# Substitutions in a nanobody against pyridoxal phosphate homeostasis protein

The target was the pyridoxal phosphate homeostasis protein from Silvanigrellales.

Target sequence: MSNEIEKNINNIKNKISFATQKYNRNPNEIELIVVSKFQSAEKVQSAYQAGVRHFGENYIQEWKEKISTLSHYFPEIKWHIIGNVQSNKTKYINSHIHCLQSMDKISLAKEIEKKAPLDSKLNVLVQLQIDKNDINKSGVTFEEAKQLCEFIAKSNKMQLQGFMGIGPLEIKDNQRRELYSHFVQESHKLWKEFSLNLNKTPVISLGMSSDFEIALECGSTMLRIGTAIFGERKKDVR

Starting nanobody, numbered sequentially along the chain: QVQLVESGGGLVQVGGSLRLSCVVSGSVYDLPYVGWYRQAPGKRREMVADIDSKDNTDYAGSVKGRFTISRDNAKKTSYLQMNNVKPEDTGVYYCRLDYEYFYWGQGTQVTVSS

A model of the two together, with the target as the first chain:
């Protein structure tokens, strides 16, 4: 198990390195987020021992349970929340979260400003809707994002660090390139208008196990990889 | 491929009950996170209820106390029990499975009539 996770991490790092070279990307601007949803604390530990420091969790209650085991032993873990956070769960948003990537509505931002128990400003990515025709996906439209980014820019509890997108599962590669290129273009336009520090480039969180090479081609700086590292989910045989 | 099929929708009188089912087929062993969503005409899809891998549930304020989500991993099925329905519950109800990816069903129409 742990040897297989380490091998898979090394394989994905090699693929990322190859893709960054192929697309003339600076490898230092690419961050790997290991998606650990539905994985045990032991699997997180195995990935940590293989050198991973950034982990992504979709669900804030699962995250809270997992850090109760891990936070004392692995304080260097940088936790990203990458799934939707319901307004009634903002009380779970605390300073153990390195980044909330799934900011997708003004009401959530307002609830965090009022209620989140934070010691310092929370790093936030605004989640943009990638495919307007796919109403099944979360995220704000470009116009909604302006209001949201403006609120975050004035926040005492949050700071804008970039944008996140989740692409459709089954589309042709050329369609994906068009959607991802448009998403990256929109992200940079919003960054130029609302960033408090234009000397920094935005985080562009885009690309998963099945499509990260296209995401890198299109300008992603942060990849969210799960199945390529932890393998397919299997039934507990007990 | 993983497929989700909702059923159990239809016409229901105000104050009545319906039970929606979401049957999952394909290469999955369990349903580690299931959400039910609904979409009224002209509105965005909104979360109604979800259930995590440890059976913790959460509900939208507008349905809390009236709706109950459940899951049967052996049958690969999630249920949404809708009690004391109101006209504002009218819409298309979708299930979503978070497994390795997000998978959505095609939806089932619920219409609440007076």
């Amino acid at each position: 198990m742990s040897n297989e996770i380490e091998k898979n991490i090394n394989n994905i790092k090699n693929k990322i390195s190859f893709a960054t070279q192929k697309y003339n990307r600076n490898p230092n601007e690419i961050e790997l987020i290991v998606v650990s949803k539905f994985q045990s604390a032991e699997k997180v530990q195995s990935a940590y021992q293989a050198g991973v420091r950034h982990f992504g969790e979709n669900y804030i209650q699962e995250w809270k349970e997992k850090i109760s085991t891990l936070s004392h032993y692995f304080p260097e873990i940088k936790w990203h929340i990458i799934g939707n956070v319901q307004s009634n769960k903002t009380k779970y948003i605390n300073s153990h979260i390195h980044c909330l990537q799934s900011m997708d509505k003004i009401s959530l931002a307002k609830e965090i400003e009022k209620k989140a128990p934070l010691d310092s400003k929370l790093n936030v990515l605004v989640q943009l809707q990638i495919d307007k025709n796919d109403i099944n996906k979360s995220g704000v439209t470009f116009e909604e994002a302006k209001q949201l980014c403006e609120f975050i820019a004035k926040s005492n509890k949050m700071q804008l660090q970039g944008f996140m997108g989740i692409g459709p599962l089954e589309i042709k590669d050329n369609q994906r390139r068009e959607l991802y290129s448009h998403f990256v273009q929109e992200s940079h336009k919003l960054w130029k208008e609302f960033s408090l520090n234009l000397n920094k480039t935005p985080v562009i969180s885009l690309g998963m196990s099945s499509d990260f090479e296209i995401a890198l081609e299109c300008g992603s700086t942060m990849l969210r990889i799960g199945t390529a590292i932890f393998g397919e989910r299997k039934k507990d045989v007990r | 491929q993983v497929q989700l099929v909702e059923s159990g929708g239809g016409l229901v009188q105000v104050g009545g009950s319906l039970r929606l089912s979401c049957v999952v087929s394909g290469s999955v062993y369990d349903l580690p996170y299931v959400g039910w969503y609904r979409q009224a005409p002209g509105k965005r899809r909104e979360m109604v209820a979800d259930i995590d891998s440890k059976d913790n549930t959460d509900y939208a304020g507008s349905v809390k106390g009236r709706f109950t989500i459940s899951r049967d991993n052996a049958k690969k099925t999630s249920y949404l029990q809708m009690n004391n329905v109101k006209p504002e519950d009218t819409g298309v109800y979708y299930c979503r499975l978070d497994y390795e990816y997000f998978y959505w069903g095609q939806g089932t129409q619920v219409t609440v009539s007076s």

All structures and outcomes here are model predictions, plausible but not verified by measurement.

## Y to V at position 29 and Y to D at position 99

The variant with Y to V at position 29 and Y to D at position 99 was predicted to engage the target less strongly than the template (the best design so far, here the starting nanobody). In the binder's CDR1, V29 still lay against target K234 and K235, as Y29 had. In CDR3, Y99 had rested on target R233, whereas D99 formed a salt bridge with it and a backbone hydrogen bond to target K37. The new polar contacts may not have made up for losing two large aromatic surfaces. The template was kept.

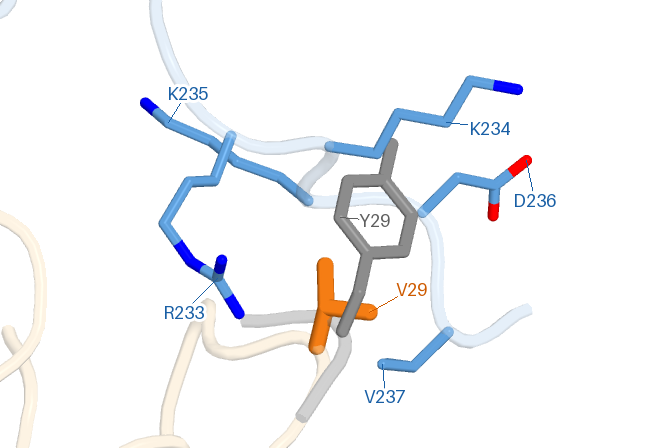
Y to V at position 29 near target R233, K234 and K235, with the old side chain in gray, the new one in orange and target residues in blue. Each close-up shows one of several predicted models, with close polar atoms joined by dashes; only those that persist from model to model count as bonds in the text.

## Y to W at position 101 and F to Y at position 102

Bearing Y to W at position 101 and F to Y at position 102, the binder was predicted to bind with roughly unchanged strength. Both positions lie in CDR3. The larger W101 kept the contact with target L169 and also reached M208. F102 had only grazed target N58, Y59 and I166, while the hydroxyl added in Y102 allowed a hydrogen bond to N58. These extra contacts brought no clear gain, and neither substitution was adopted.

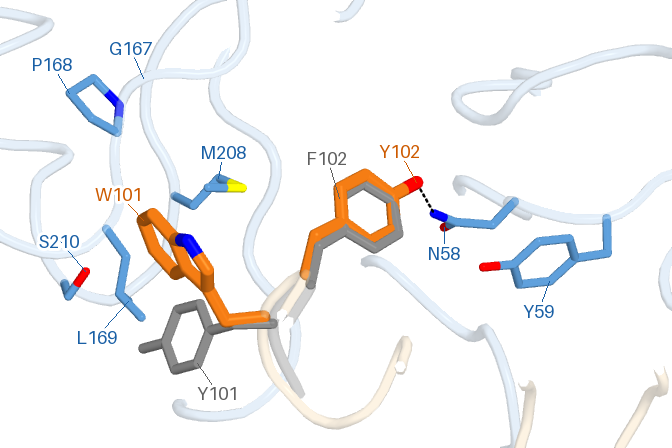
Y to W at position 101 and F to Y at position 102, with target N58, Y59, L169 and M208.

## Y to I at position 29 and Y to D at position 99

The mutant with Y to I at position 29 and Y to D at position 99 was expected to bind less avidly than the template. Binder I29 touched target R233 as well as K234 and K235, and D99 again traded aromatic packing for a salt bridge with R233. D99 was common to this variant and the first, which made it a suspect, but both also lacked Y29, so the cause remained open. The template stood.

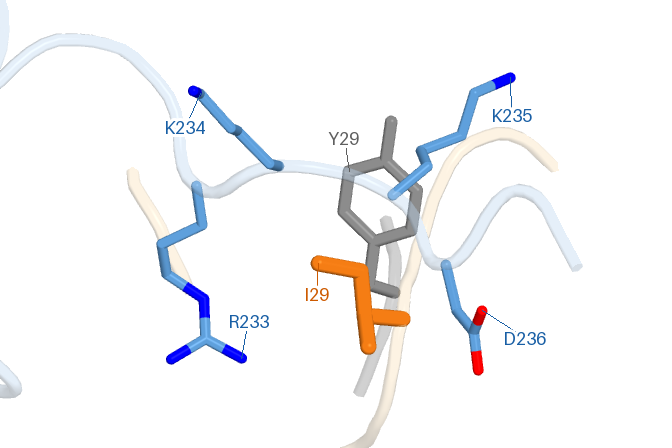
Y to I at position 29, with target R233, K234 and K235.

## P to G at position 32 and D to N at position 98

Together, P to G at position 32 and D to N at position 98 strongly disfavored binding in the model. The variant could not be placed reliably on the target, leaving only the old contacts to interpret. In CDR1, P32 had lain against target F38 and R233. In CDR3, D98 had contacted target K37, F38 and Y59, forming a salt bridge with K37 and a hydrogen bond to Y59. Glycine removes proline's ring and rigidity, and asparagine removes aspartate's charge, so either could have been responsible. Both were discarded.

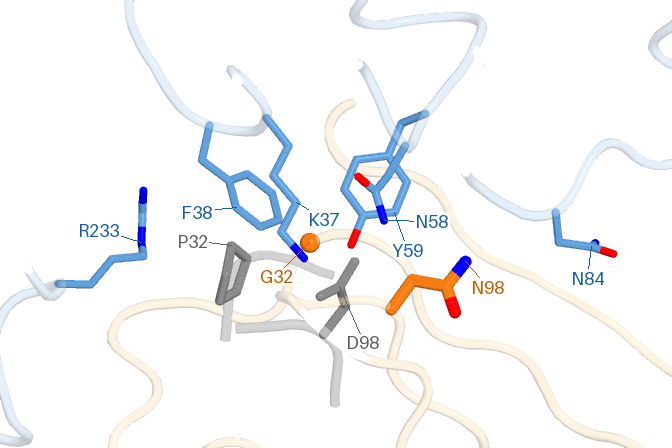
D to N at position 98 and P to G at position 32, with target K37, F38, Y59 and R233.

## Y to M at position 29 and Y to W at position 33

With Y to M at position 29 and Y to W at position 33, predicted binding trailed far behind that of the template. No dependable bound arrangement emerged. Binder Y33, in CDR1, had sat against the aromatic rings of target F38 and Y59, where tryptophan may have been too bulky. The loss of Y29 beside target K234 and K235 could also have contributed. The template was unchanged.

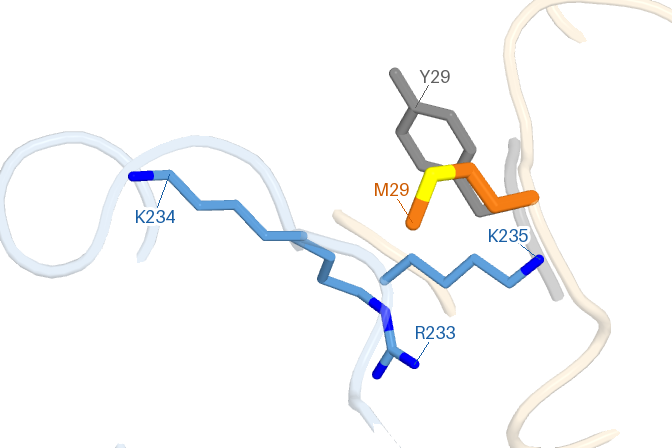
Y to M at position 29, with target R233, K234 and K235.

## D to F at position 30 and Y to T at position 103

The variant with D to F at position 30 and Y to T at position 103 engaged the target less strongly than the template did, according to the model. In CDR1, F30 lay against target R233 and V237 but could not reproduce the salt bridge from D30 to R233. In CDR3, the short T103 made no lasting contact where Y103 had reached target L169.

Elsewhere, binder P32 lost touch with target R233, and framework R44 and R45 lost their salt bridge to target E144 and hydrogen bond to target N136, respectively. Such scattered losses suggested that the whole binder had shifted. The pair was dropped.

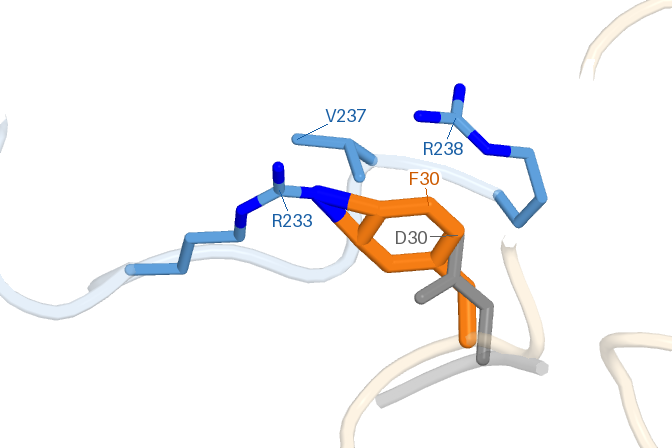
D to F at position 30, with target R233, V237 and R238.

## D to L at position 98

Bearing D to L at position 98 alone, the binder was predicted to bind much less strongly. The model found no convincing placement for it. Leucine is close to aspartate in size, but its side chain can neither pair with target K37 nor hydrogen-bond to target Y59. This single substitution indicated that the polar chemistry of D98 mattered, and the aspartate stayed.

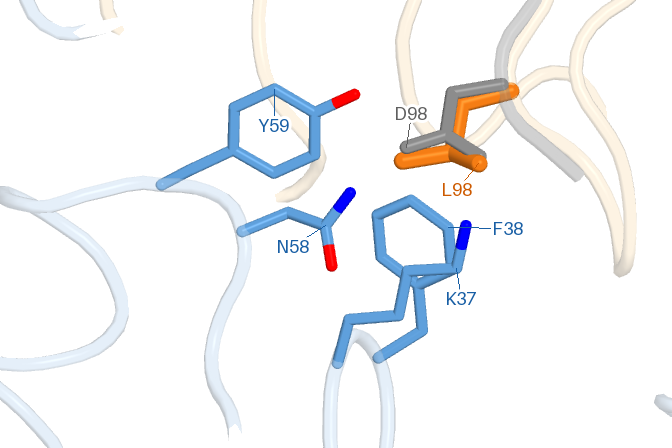
D to L at position 98, overlaid on the template's pose, with target K37, F38 and Y59.

## K to N at position 54 and D to I at position 98

The mutant with K to N at position 54 and D to I at position 98 was expected to bind far less avidly than the template. Its position on the target was uncertain. The substitutions removed the charges behind two salt bridges, from K54 in CDR2 to target E65 and from D98 to target K37. Given the leucine result, I98 could have explained the drop by itself, so little was learned about position 54. Neither was kept.

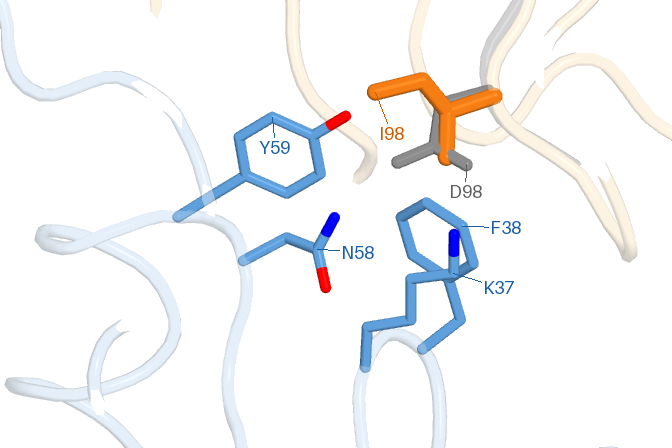
D to I at position 98, overlaid on the template's pose, with target K37, F38 and Y59.

## D to V at position 98

D to V at position 98, within the binder's CDR3, was computed to disfavor binding heavily. Again no reliable complex was obtained. Valine is smaller than leucine and also fared badly, which pointed toward the missing carboxylate beside target K37 and Y59 more than toward excess bulk. The template was retained.

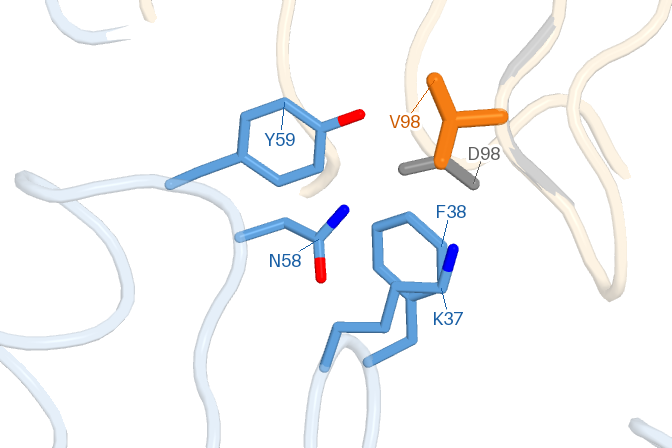
D to V at position 98, overlaid on the template's pose, with target K37, F38 and Y59.

## D to H at position 52 and Y to K at position 101

With D to H at position 52 and Y to K at position 101, predicted binding surpassed that of the template. In CDR2, D52 had made no consistent contact, whereas H52 settled against target Y59. K101 gave up the contact that Y101 had made with target L169, and binder R96 lost its hydrogen bond to Y59.

The new packing at position 52 may have outweighed these losses. Both substitutions also made the binder more positive, which could have suited nearby acidic target residues such as E62 and E170. Their effects could not be separated, and the pair entered the new template.

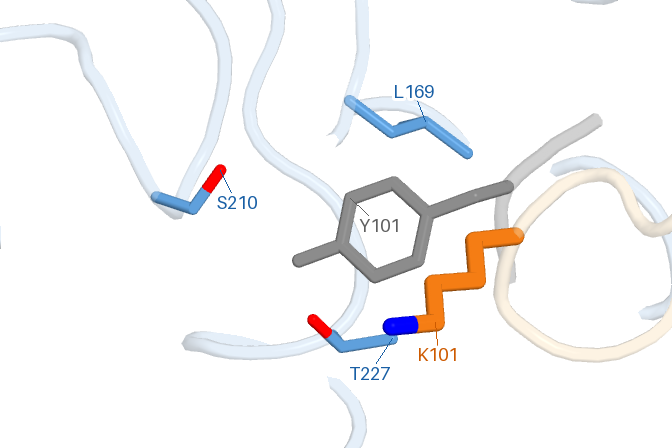
Y to K at position 101, with target L169, S210 and T227.

## F to D at position 102

The variant with F to D at position 102 was predicted to engage the target more strongly than the updated template. Binder F102 had skimmed target K37, N58, Y59 and L169, while D102 only brushed L169. Meanwhile, the hydrogen bond from binder R96 to target Y59 returned. The direct contacts did not explain the gain, though replacing a loosely seated ring may have let CDR3 settle better. D102 was carried forward.

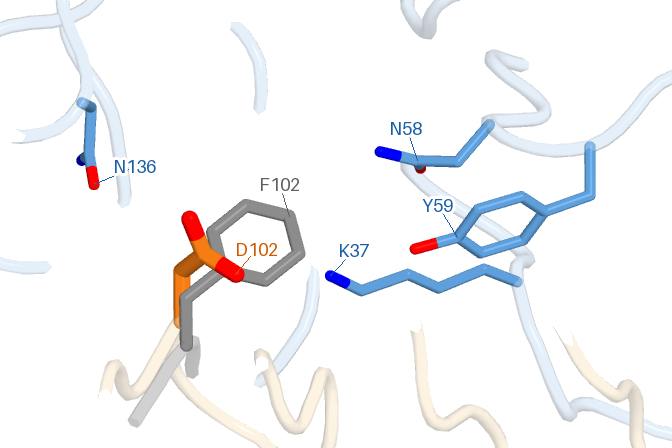
F to D at position 102, with target K37, N58, Y59 and N136.

## H to M at position 52 and K to R at position 101

Bearing H to M at position 52 and K to R at position 101, the binder was modelled as binding more strongly than the template. The flexible M52 kept the contact with target Y59 and extended to E62. Binder K101 had come to rest against target L169 in the current template, and R101 held that contact while adding a salt bridge to target E170.

Arginine plausibly suited this spot because its aliphatic stem can lie along a leucine while its charged tip reaches a glutamate. Either substitution could have supplied the gain, and both joined the template.

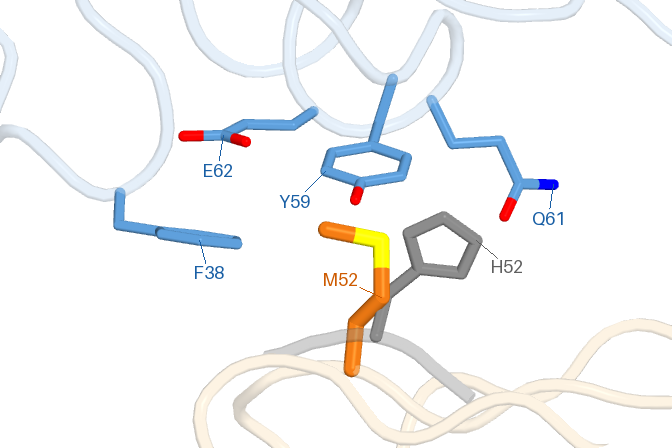
H to M at position 52, with target F38, Y59, Q61 and E62.

## D to E at position 30 and D to I at position 98

The mutant with D to E at position 30 and D to I at position 98 was expected to bind much less avidly than the template. The model could not settle on a bound orientation. Binder D30 had paired with target R233 while lying near the like-charged target D236, and glutamate preserved that charge. I98, which could not keep the polar bonds to target K37 and Y59, was the likelier cause. The template remained in place.

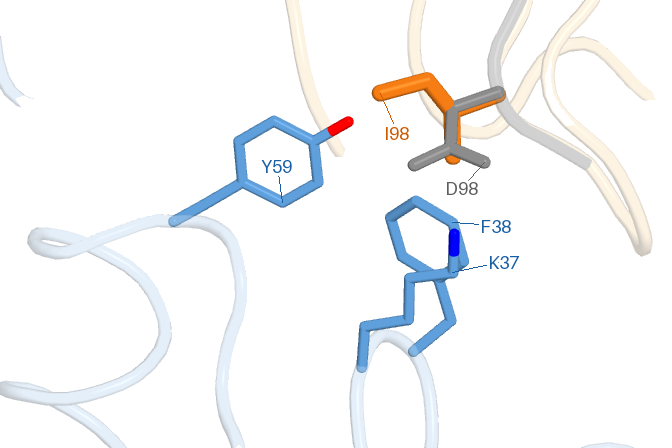
D to I at position 98, overlaid on the template's pose, with target K37, F38 and Y59.

## Y to S at position 33 and D to E at position 58

In combination, Y to S at position 33 and D to E at position 58 were predicted to disfavor binding sharply. Binder S33 still touched target F38 and Y59 and gained a hydrogen bond to Y59, but offered much less surface than tyrosine. In CDR2, E58 contacted target K89 without the salt bridge that D58 had formed there.

Binder M52 also lost contact with target E62, while binder R45 gained a hydrogen bond to the backbone of target I135. The new hydrogen bonds apparently could not offset the lost ring and ion pair. Neither substitution was retained.

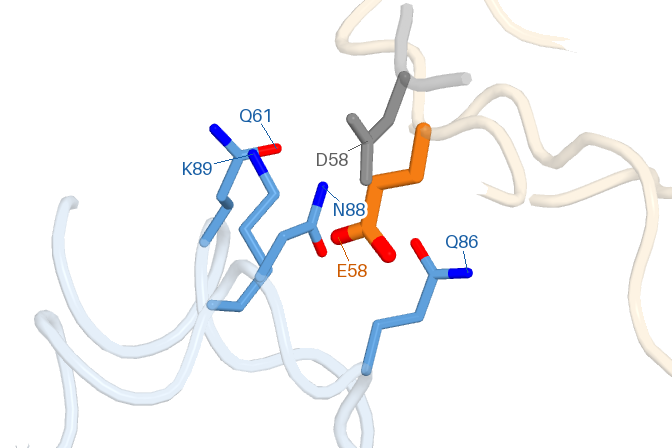
D to E at position 58, with target Q86, N88 and K89.

## Y to N at position 33 and D to N at position 98

With Y to N at position 33 and D to N at position 98, computed binding fell far short of the template's. No trustworthy placement was found. Both original binder residues had contacted target F38 and Y59, so losing the ring of Y33 and the charge of D98 probably weakened the same patch twice. Asparagine was never tried alone at either position. The template was kept.

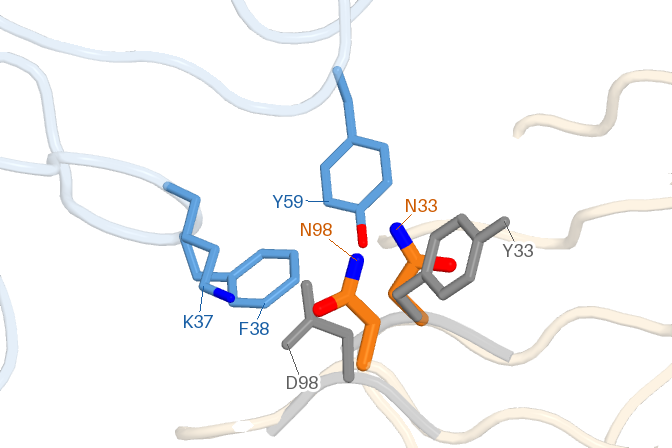
D to N at position 98 and Y to N at position 33, overlaid on the template's pose, with target K37, F38 and Y59.

## The best design and what the target favors

The best design differed from the start by D to M at position 52, Y to R at position 101 and F to D at position 102. It was predicted to bind far better than the starting nanobody, and its interface was modelled with confidence.

Final sequence: QVQLVESGGGLVQVGGSLRLSCVVSGSVYDLPYVGWYRQAPGKRREMVADIMSKDNTDYAGSVKGRFTISRDNAKKTSYLQMNNVKPEDTGVYYCRLDYERDYWGQGTQVTVSS

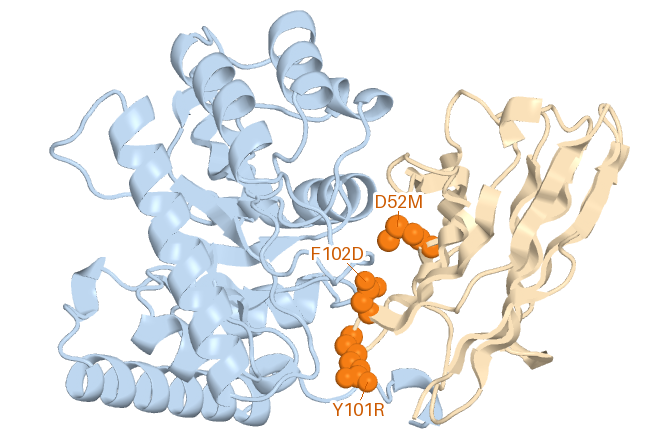
The whole final complex, with the target in pale blue, the binder in pale orange and the side chains that differ from the start as orange spheres.

The predictions favored a binder anchored on target K37, F38 and Y59. The clearest requirement was aspartate at binder position 98, pairing with K37 and hydrogen-bonding to Y59. Binder P32 and Y33 supplied rings against F38, and R96 added another hydrogen bond to Y59. Around this core, the model favored methionine at position 52 against target Y59 and E62 together with arginine at 101 against L169 and E170, and it preferred aspartate to a loosely placed phenylalanine at 102.

At the edges, the best design kept binder Y29 and Y99 against target K234 and R233, and salt bridges from binder D30, D58 and R44 to target R233, K89 and E144, respectively. The evidence for these was weaker, since each was changed only in a pair or not at all.

Above all, the predictions argued against aliphatic side chains at position 98. More tentatively, they argued against replacing Y33 with either larger or smaller residues, and against giving up existing aromatic packing for an extra hydrogen bond or salt bridge.